# Mutating a minibinder against an Acidilobus protein

The target was the methylated-DNA-[protein]-cysteine S-methyltransferase DNA binding domain-containing protein from Acidilobus.

Target sequence: MTQRAVEEMVYEAVKRIPRGKVTTYGAIAKALGISPRAVARALSKNPRPIEVPCHRVVMSNGRLGGYSFGGPEAKRRLLESEGVRFDKSGRVLKEHIIRDLSIDKNL

Starting binder sequence: QSSAFKNLSPDERESGLTLLRIAKQQLRKLLSKGNLSAEDRRNIRQYRTIIRMFRDYKESSKDPEVRRQFSEVFNQ

The predicted pose of the binder on its target:
Amino acid sequence: MTQRAVEEMVYEAVKRIPRGKVTTYGAIAKALGISPRAVARALSKNPRPIEVPCHRVVMSNGRLGGYSFGGPEAKRRLLESEGVRFDKSGRVLKEHIIRDLSIDKNL
Amino acid sequence: QSSAFKNLSPDERESGLTLLRIAKQQLRKLLSKGNLSAEDRRNIRQYRTIIRMFRDYKESSKDPEVRRQFSEVFNQ
């Protein structure tokens, strides 16, 4: 499978994550059978923010990770505007986190 | 590659307008600092890229609502 095909698979998975929700690098990795590092690499190369909502992908522990369109500060503010809430340690609250992408094959 | 945004849905436009506002606000803040770190300089480049991407989207759009919404943010 080509690197571009991997990127397209990651972008299509991320497009399924609705406003107000996030998923994790690990959940995408598990769903696609690739490493979390490969997911992060594909998302860092995202040429179309918003259309491919890479800001909706966070670390397994709810920490934000990076964001190529203004760093964690922009990512946090964008997620907050979408209704995502954070705990006192700066982690996304678990009710916003989708951890299993295989449950709804059309999601 | 440097493809312009395609037609954003209303929800996507709302997120895009928010990101544009963040980029403009953060860029002003960074440009007003006296000493810029390497991270600051990287963030400035990212915010300028975002602003250019949305300016290009606005200019290429045939949808008058897109033009109005994004022009309002650019004029603030």
């Amino acid at each position: 499978m080509t690197q571009r095909a991997v990127e397209e698979m990651v972008y299509e998975a991320v497009k399924r994550i609705p406003r107000g929700k996030v998923t994790t690098y690990g959940a995408i990795a598990k769903a696609l059978g690739i490493s979390p590092r490969a997911v992060a690499r594909a998302l860092s190369k995202n040429p179309r923010p918003i259309e491919v909502p890479c800001h909706r992908v966070v670390m397994s522990n709810g920490r934000l990770g990076g964001y190529s369109f203004g760093g964690p500060e922009a990512k946090r503010r964008l997620l907050e505007s979408e209704g995502v809430r954070f705990d006192k340690s700066g982690r996304v609250l678990k009710e916003h986190i989708i951890r299993d992408l295989s449950i709804d094959k059309n999601l | 590659q440097s493809s312009a945004f395609k037609n954003l849905s209303p929800d996507e436009r709302e997120s895009g307008l928010t990101l544009l506002r963040i980029a403009k606000q953060q860029l002003r803040k960074l440009l007003s600092k006296g000493n810029l770190s390497a991270e600051d300089r990287r963030n400035i480049r990212q915010y300028r890229t975002i602003i250019r991407m949305f300016r290009d989207y606005k200019e290429s759009s045939k949808d008058p609502e897109v033009r109005r919404q994004f022009s309002e943010v650019f004029n603030q």

However plausible, the structures and binding effects described here were computed, not measured.

1. With E14->Q + I22->Y in its first helix, the binder was predicted to fall far short of its parent, the starting design. Binder I22 had rested against target A74, R77 and L78, whereas the tyrosine met target P49 and hydrogen-bonded to E51 in a shifted pose. Hydrogen bonds to target R77 and G70 disappeared. Binder position 14 had little contact to lose, so the bulky ring was the likelier cause.

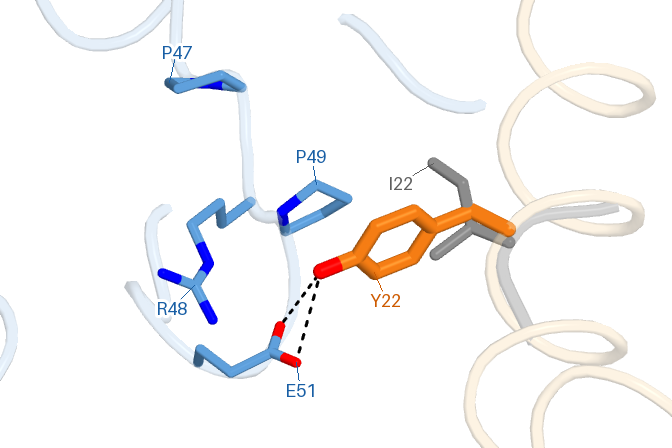
I22->Y near target P47, R48, P49 and E51, with the old binder laid onto the new pose (old side chain gray, new orange, target residues blue). These views use one predicted model apiece and draw its polar contacts as dashes; the text counts only contacts that most of the models share.

2. The binder with L19->E + I22->V was expected to bind far less avidly than the parent. No reliable complex emerged to show why. In the parent, these first-helix residues covered target I50, A74, R77 and L78, so adding a charge and shortening a side chain may have spoiled a largely hydrophobic fit.

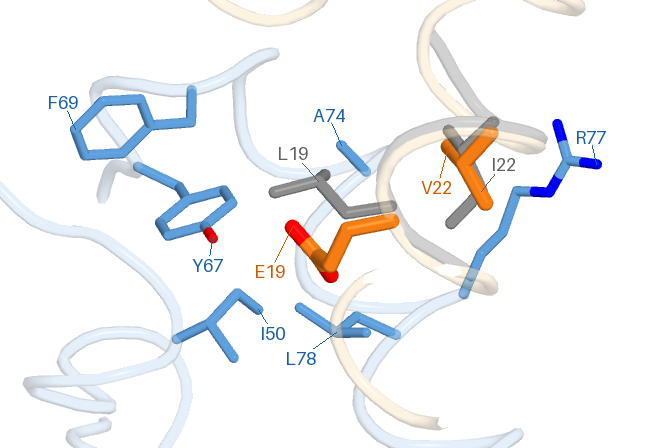
L19->E + I22->V laid onto the parent's pose, near target I50, A74, R77 and L78.

3. For A4->V, in the binder's N-terminal loop, the predicted consequence was improved binding. Alanine had only grazed target R48, while valine brushed P47, R48 and E51. Such faint contacts did not clearly explain the gain. This variant became the parent.

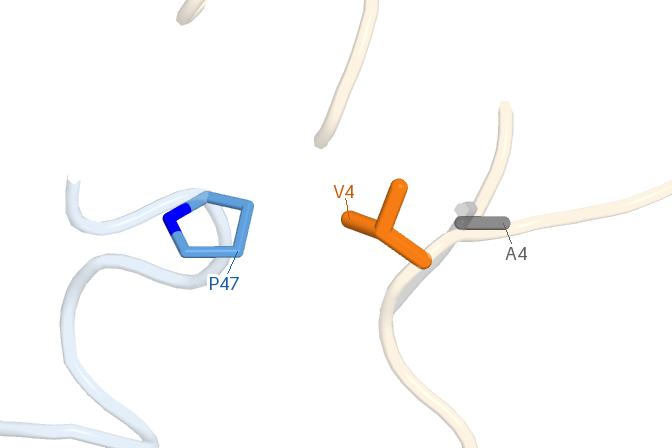
A4->V beside target P47.

4. Once the binder acquired F5->I + F54->Y, the modelled complex was far less stable. In the binder's loop, F5 had spanned target R48, P49 and E51, but isoleucine reached only P49. Binder position 54, in the second helix, skimmed target I50 with either ring. Lost loop contact or a poorly accommodated hydroxyl could have contributed, and neither mutation was kept.

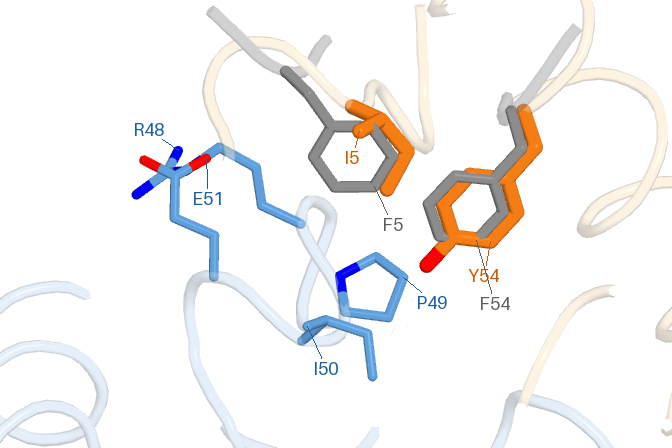
F5->I + F54->Y with target R48, P49, I50 and E51.

5. The Q46->E + I50->V variant's predicted affinity increased. In the binder's second helix, Q46 had hydrogen-bonded to the backbone of target S68 and G70. Glutamate kept the G70 bond and lay against S68 and F69. At binder position 50, the smaller valine preserved contact with target F69. This step alone could not divide the credit, and both mutations were carried forward.

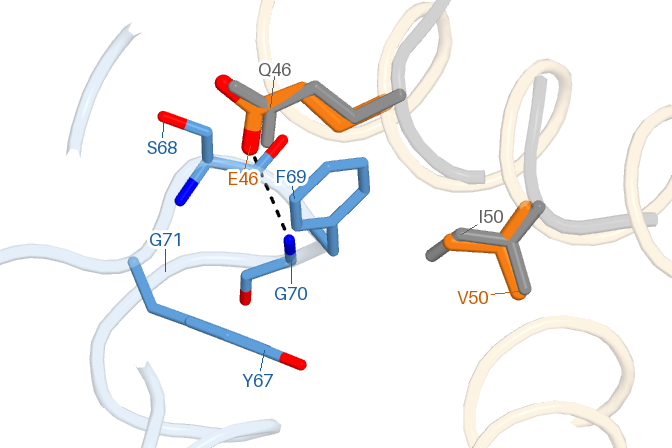
Q46->E + I50->V with target S68, F69 and G70.

6. The binder bearing Q26->M performed like the parent in the predictions. The first-helix glutamine had been at the very edge of target E73 and R77, and methionine settled against E73. A nonpolar chain probably had little to gain beside these charged residues. The parent was retained.

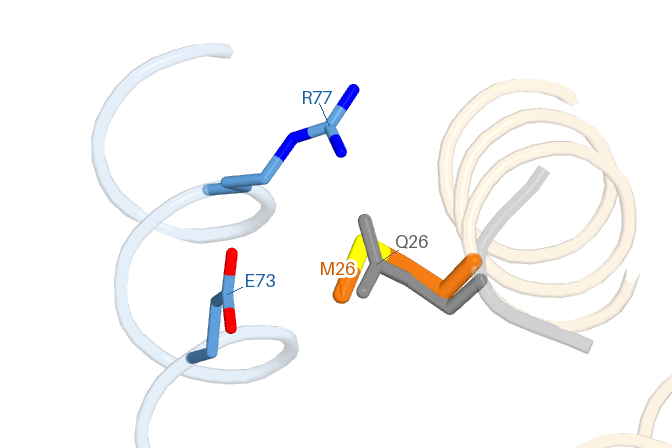
Q26->M with target E73 and R77.

7. With E14->F + Q26->F in place, the binder appeared to match the parent in computed binding. Both first-helix positions gained real contact, F14 with target S81 and F26 with target E73 and R77. Binder D11 formed a salt bridge to target R19, while binder S15 lost its hydrogen bond to that arginine. Gains and losses may have cancelled, and the pair was set aside.

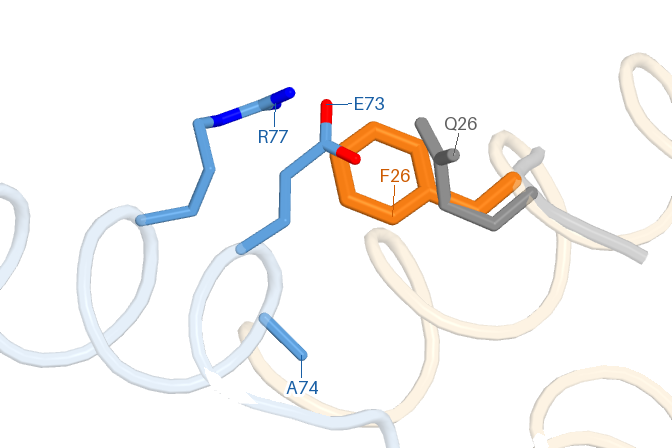
Q26->F with target E73, A74 and R77.

8. The binder with G16->L + E46->N was expected to bind much less avidly than the parent, and it could not be placed on the target with confidence. Binder G16, in the first helix, had sat just within reach of target I50, perhaps with no room for leucine. Asparagine also shortened the side chain facing target S68, F69 and G70. Either change could have been responsible.

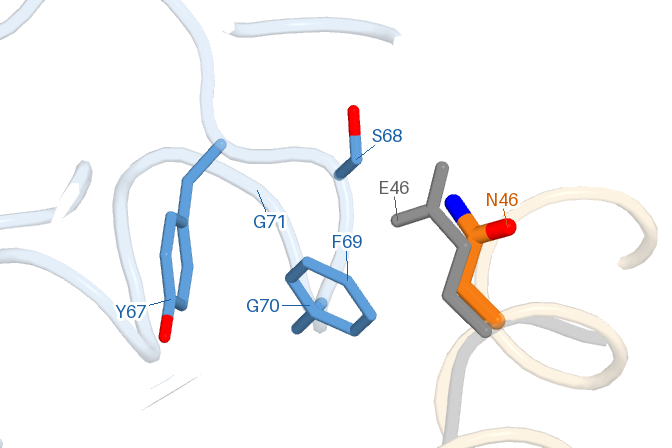
E46->N laid onto the parent's pose, near target S68, F69 and G70.

9. For F5->Y, the prediction was that binding held. Tyrosine stayed against target R48 and E51 and hydrogen-bonded to the backbone of P49, while binder M53 lost contact with target F69. The binder's loop thus seemed to accept either aromatic ring, with no net reward for the hydrogen bond. The parent kept phenylalanine.

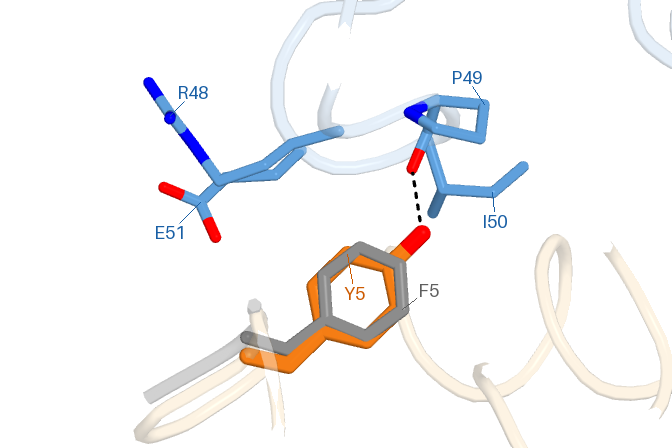
F5->Y with target R48, P49, I50 and E51.

10. When the binder took on S15->Y + E46->N, the computed complex became much less stable. Binder S15, in the first helix, had hydrogen-bonded to target R19 and E82 while touching I50, and tyrosine kept only the I50 contact. Binder N46 bonded to the backbone of target S68 instead of G70. Other contacts rearranged, with binder L19 leaving target I50 and binder M53 leaving target F69. A large ring in a small polar site was a plausible cause, though asparagine could not be cleared.

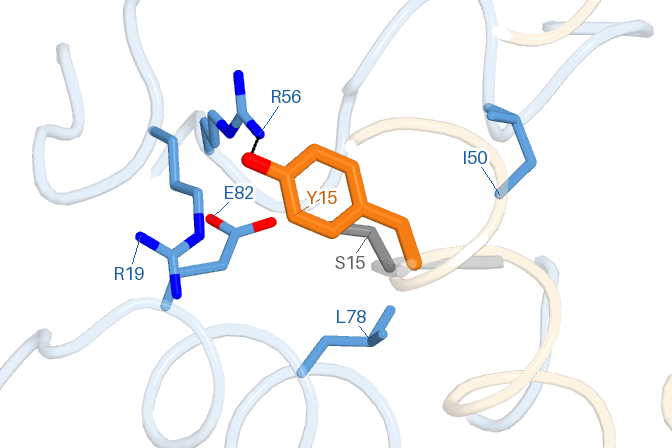
S15->Y with target R19, I50, L78 and E82.

11. The E12->I + N43->Y variant's predicted affinity was maintained. In the binder's first helix, isoleucine leaned on target I50 as glutamate had, suggesting that this contact needed no charge. In the second helix, tyrosine covered target G70 and G71, which asparagine had scarcely reached. The added coverage brought no evident benefit, so the parent stood.

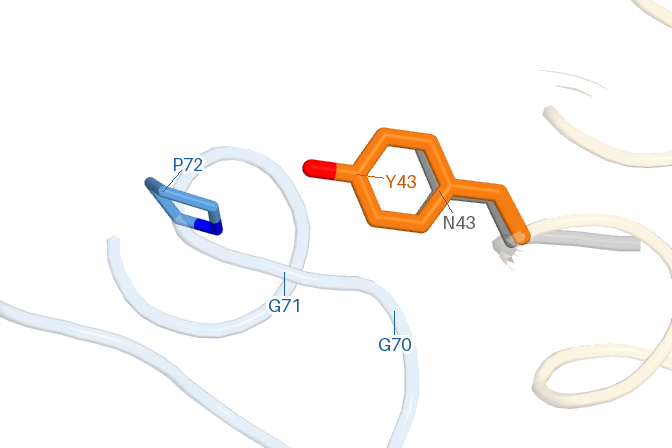
N43->Y with target G70, G71 and P72.

12. The binder bearing E46->Q was computed to perform like the parent. Restored glutamine hydrogen-bonded to the backbone of target S68 and G70 and stayed against S68 and F69. This reversal implied that the negative charge was dispensable and that I50->V probably supplied the gain in step 5. Why valine helped was unclear, since both it and isoleucine contacted target F69. The parent kept E46.

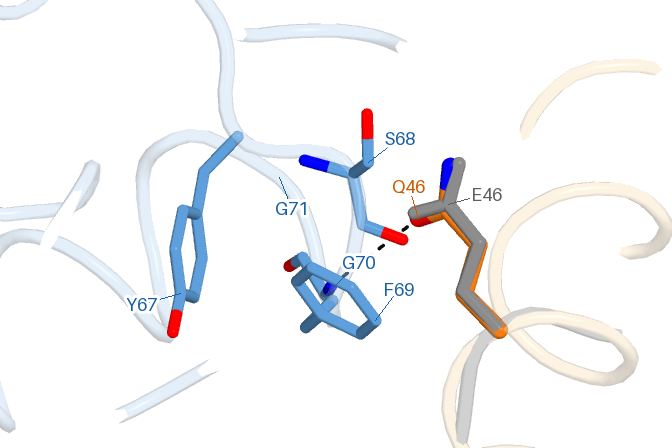
E46->Q with target S68, F69 and G70.

13. With F5->I + E46->T in place, the binder was predicted to match the parent. Binder I5 touched only target P49, and binder T46 only target F69, without the hydrogen bond to G70. However, binder S3 gained a hydrogen bond to the backbone of target N46 and contacts with P47 and F69, possibly compensating. F5->I was therefore tolerable in this setting, which turned suspicion in step 4 toward F54->Y. The parent was unchanged.

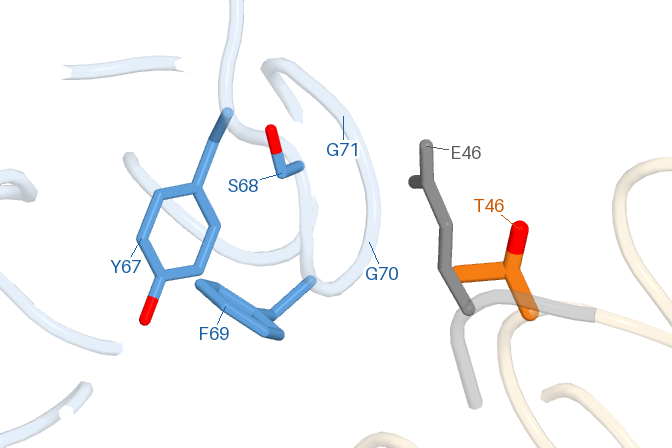
E46->T with target S68, F69 and G70.

14. The binder with T18->A + Y47->F was expected to bind more avidly than the parent. In the first helix, alanine loosened threonine's contact with target L78 and only brushed S81. In the second, phenylalanine gave up tyrosine's hydrogen bond to the backbone of target G70 but lay against both G70 and A74. Each mutation removed a hydroxyl, which may have made burial against these mostly nonpolar surfaces less costly. Neither was tested alone, and both entered the parent.

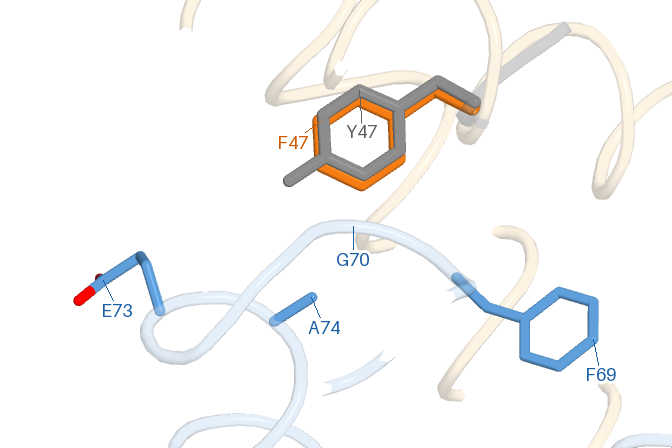
Y47->F with target F69, G70, E73 and A74.

15. For Q26->E + K29->E, both in the first helix, predicted binding held steady. Binder E26 formed a salt bridge with target R77 but also approached the negative E73, so repulsion may have offset attraction. Binder position 29 made no lasting contact either way, and binder D11 lost its backbone hydrogen bond to target R19. The pair was not adopted.

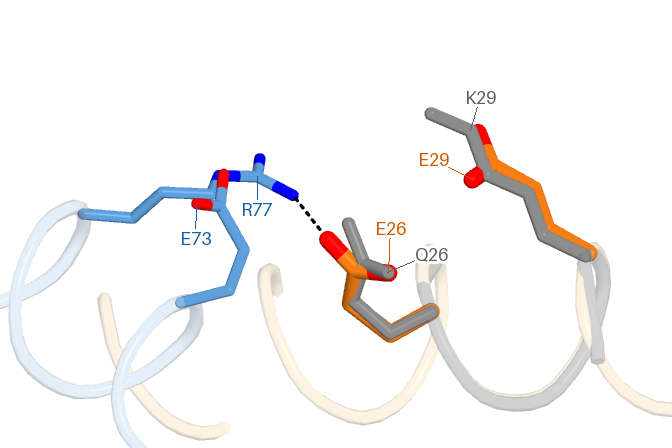
Q26->E + K29->E with target E73 and R77.

16. Once the binder acquired S15->Q + E46->L, the complex was predicted to be far less stable, and its geometry was too uncertain to interpret. Glutamine may have been too long to reproduce serine's bonds to target R19 and E82, and leucine's side chain could not hydrogen-bond to target G70. Together with step 10, this pointed to a need for serine at binder position 15, although position 46 changed both times.

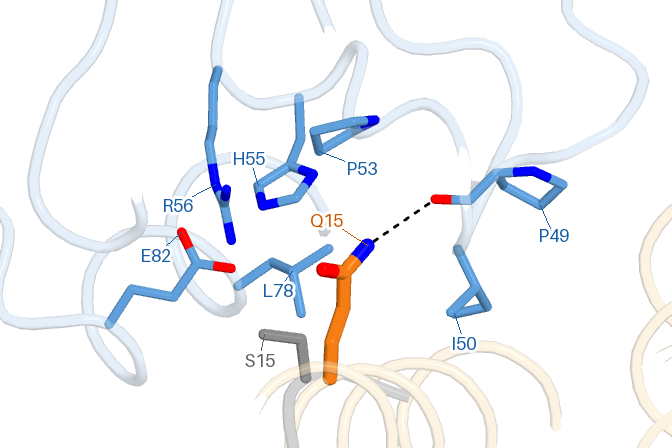
S15->Q laid onto the parent's pose, near target I50, R56, L78 and E82.

17. The L8->Y + L19->F variant's predicted affinity decreased sharply, leaving no trustworthy binding arrangement. Binder L8, in the loop, had hardly met target E51, whereas binder L19 nestled against target I50 and L78. As in step 2, replacing that leucine may have disturbed a close aliphatic fit, but the accompanying mutation again prevented a firm assignment.

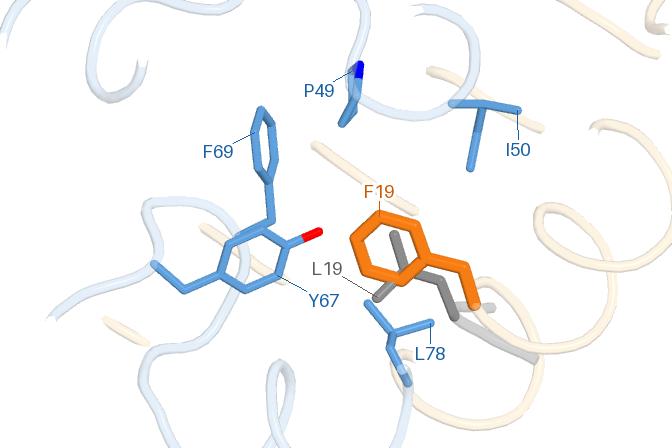
L19->F laid onto the parent's pose, near target I50, F69 and L78.

The best design in the series came from step 14 and carried A4->V + T18->A + Q46->E + Y47->F + I50->V. It was predicted to bind far better than the start, with a confidently modelled interface.

Final binder sequence: QSSVFKNLSPDERESGLALLRIAKQQLRKLLSKGNLSAEDRRNIREFRTVIRMFRDYKESSKDPEVRRQFSEVFNQ

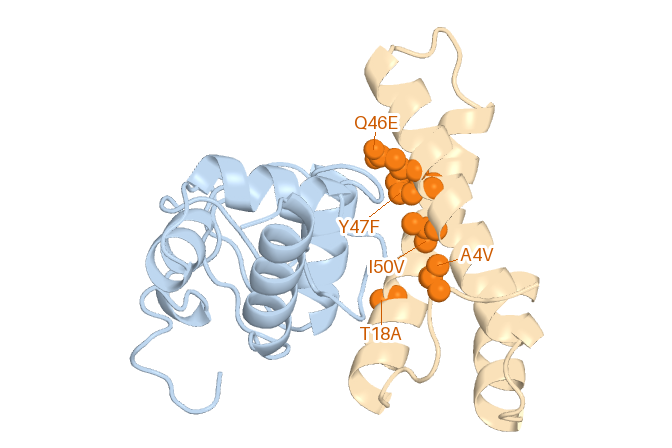
The whole final complex, with the target pale blue, the binder pale orange and side chains that differ from the start as orange spheres.

Along the binder's first helix, the predictions favored a small serine at position 15 to bridge target R19 and E82, leucine at 19 against target I50 and L78, and isoleucine at 22 against target A74, R77 and L78. In the second helix, they favored glutamate or glutamine at 46 for the target backbone around G70, a compact valine at 50 on target F69, and phenylalanine at 47 over target G70 and A74, paired with alanine at 18. Binder M53 completed this surface against target P49 and F69. In the binder's loop, valine was preferred to alanine at 4, and phenylalanine or tyrosine at 5 covered target R48, P49 and E51.

The predictions disfavored variants with larger residues at binder positions 15 or 16, replacements for L19 or I22, tyrosine at 8 or 54, or asparagine or leucine at 46, though all of these warnings came from paired mutations. Extra contact at the rim, through binder positions 14, 26 and 43, brought no predicted advantage.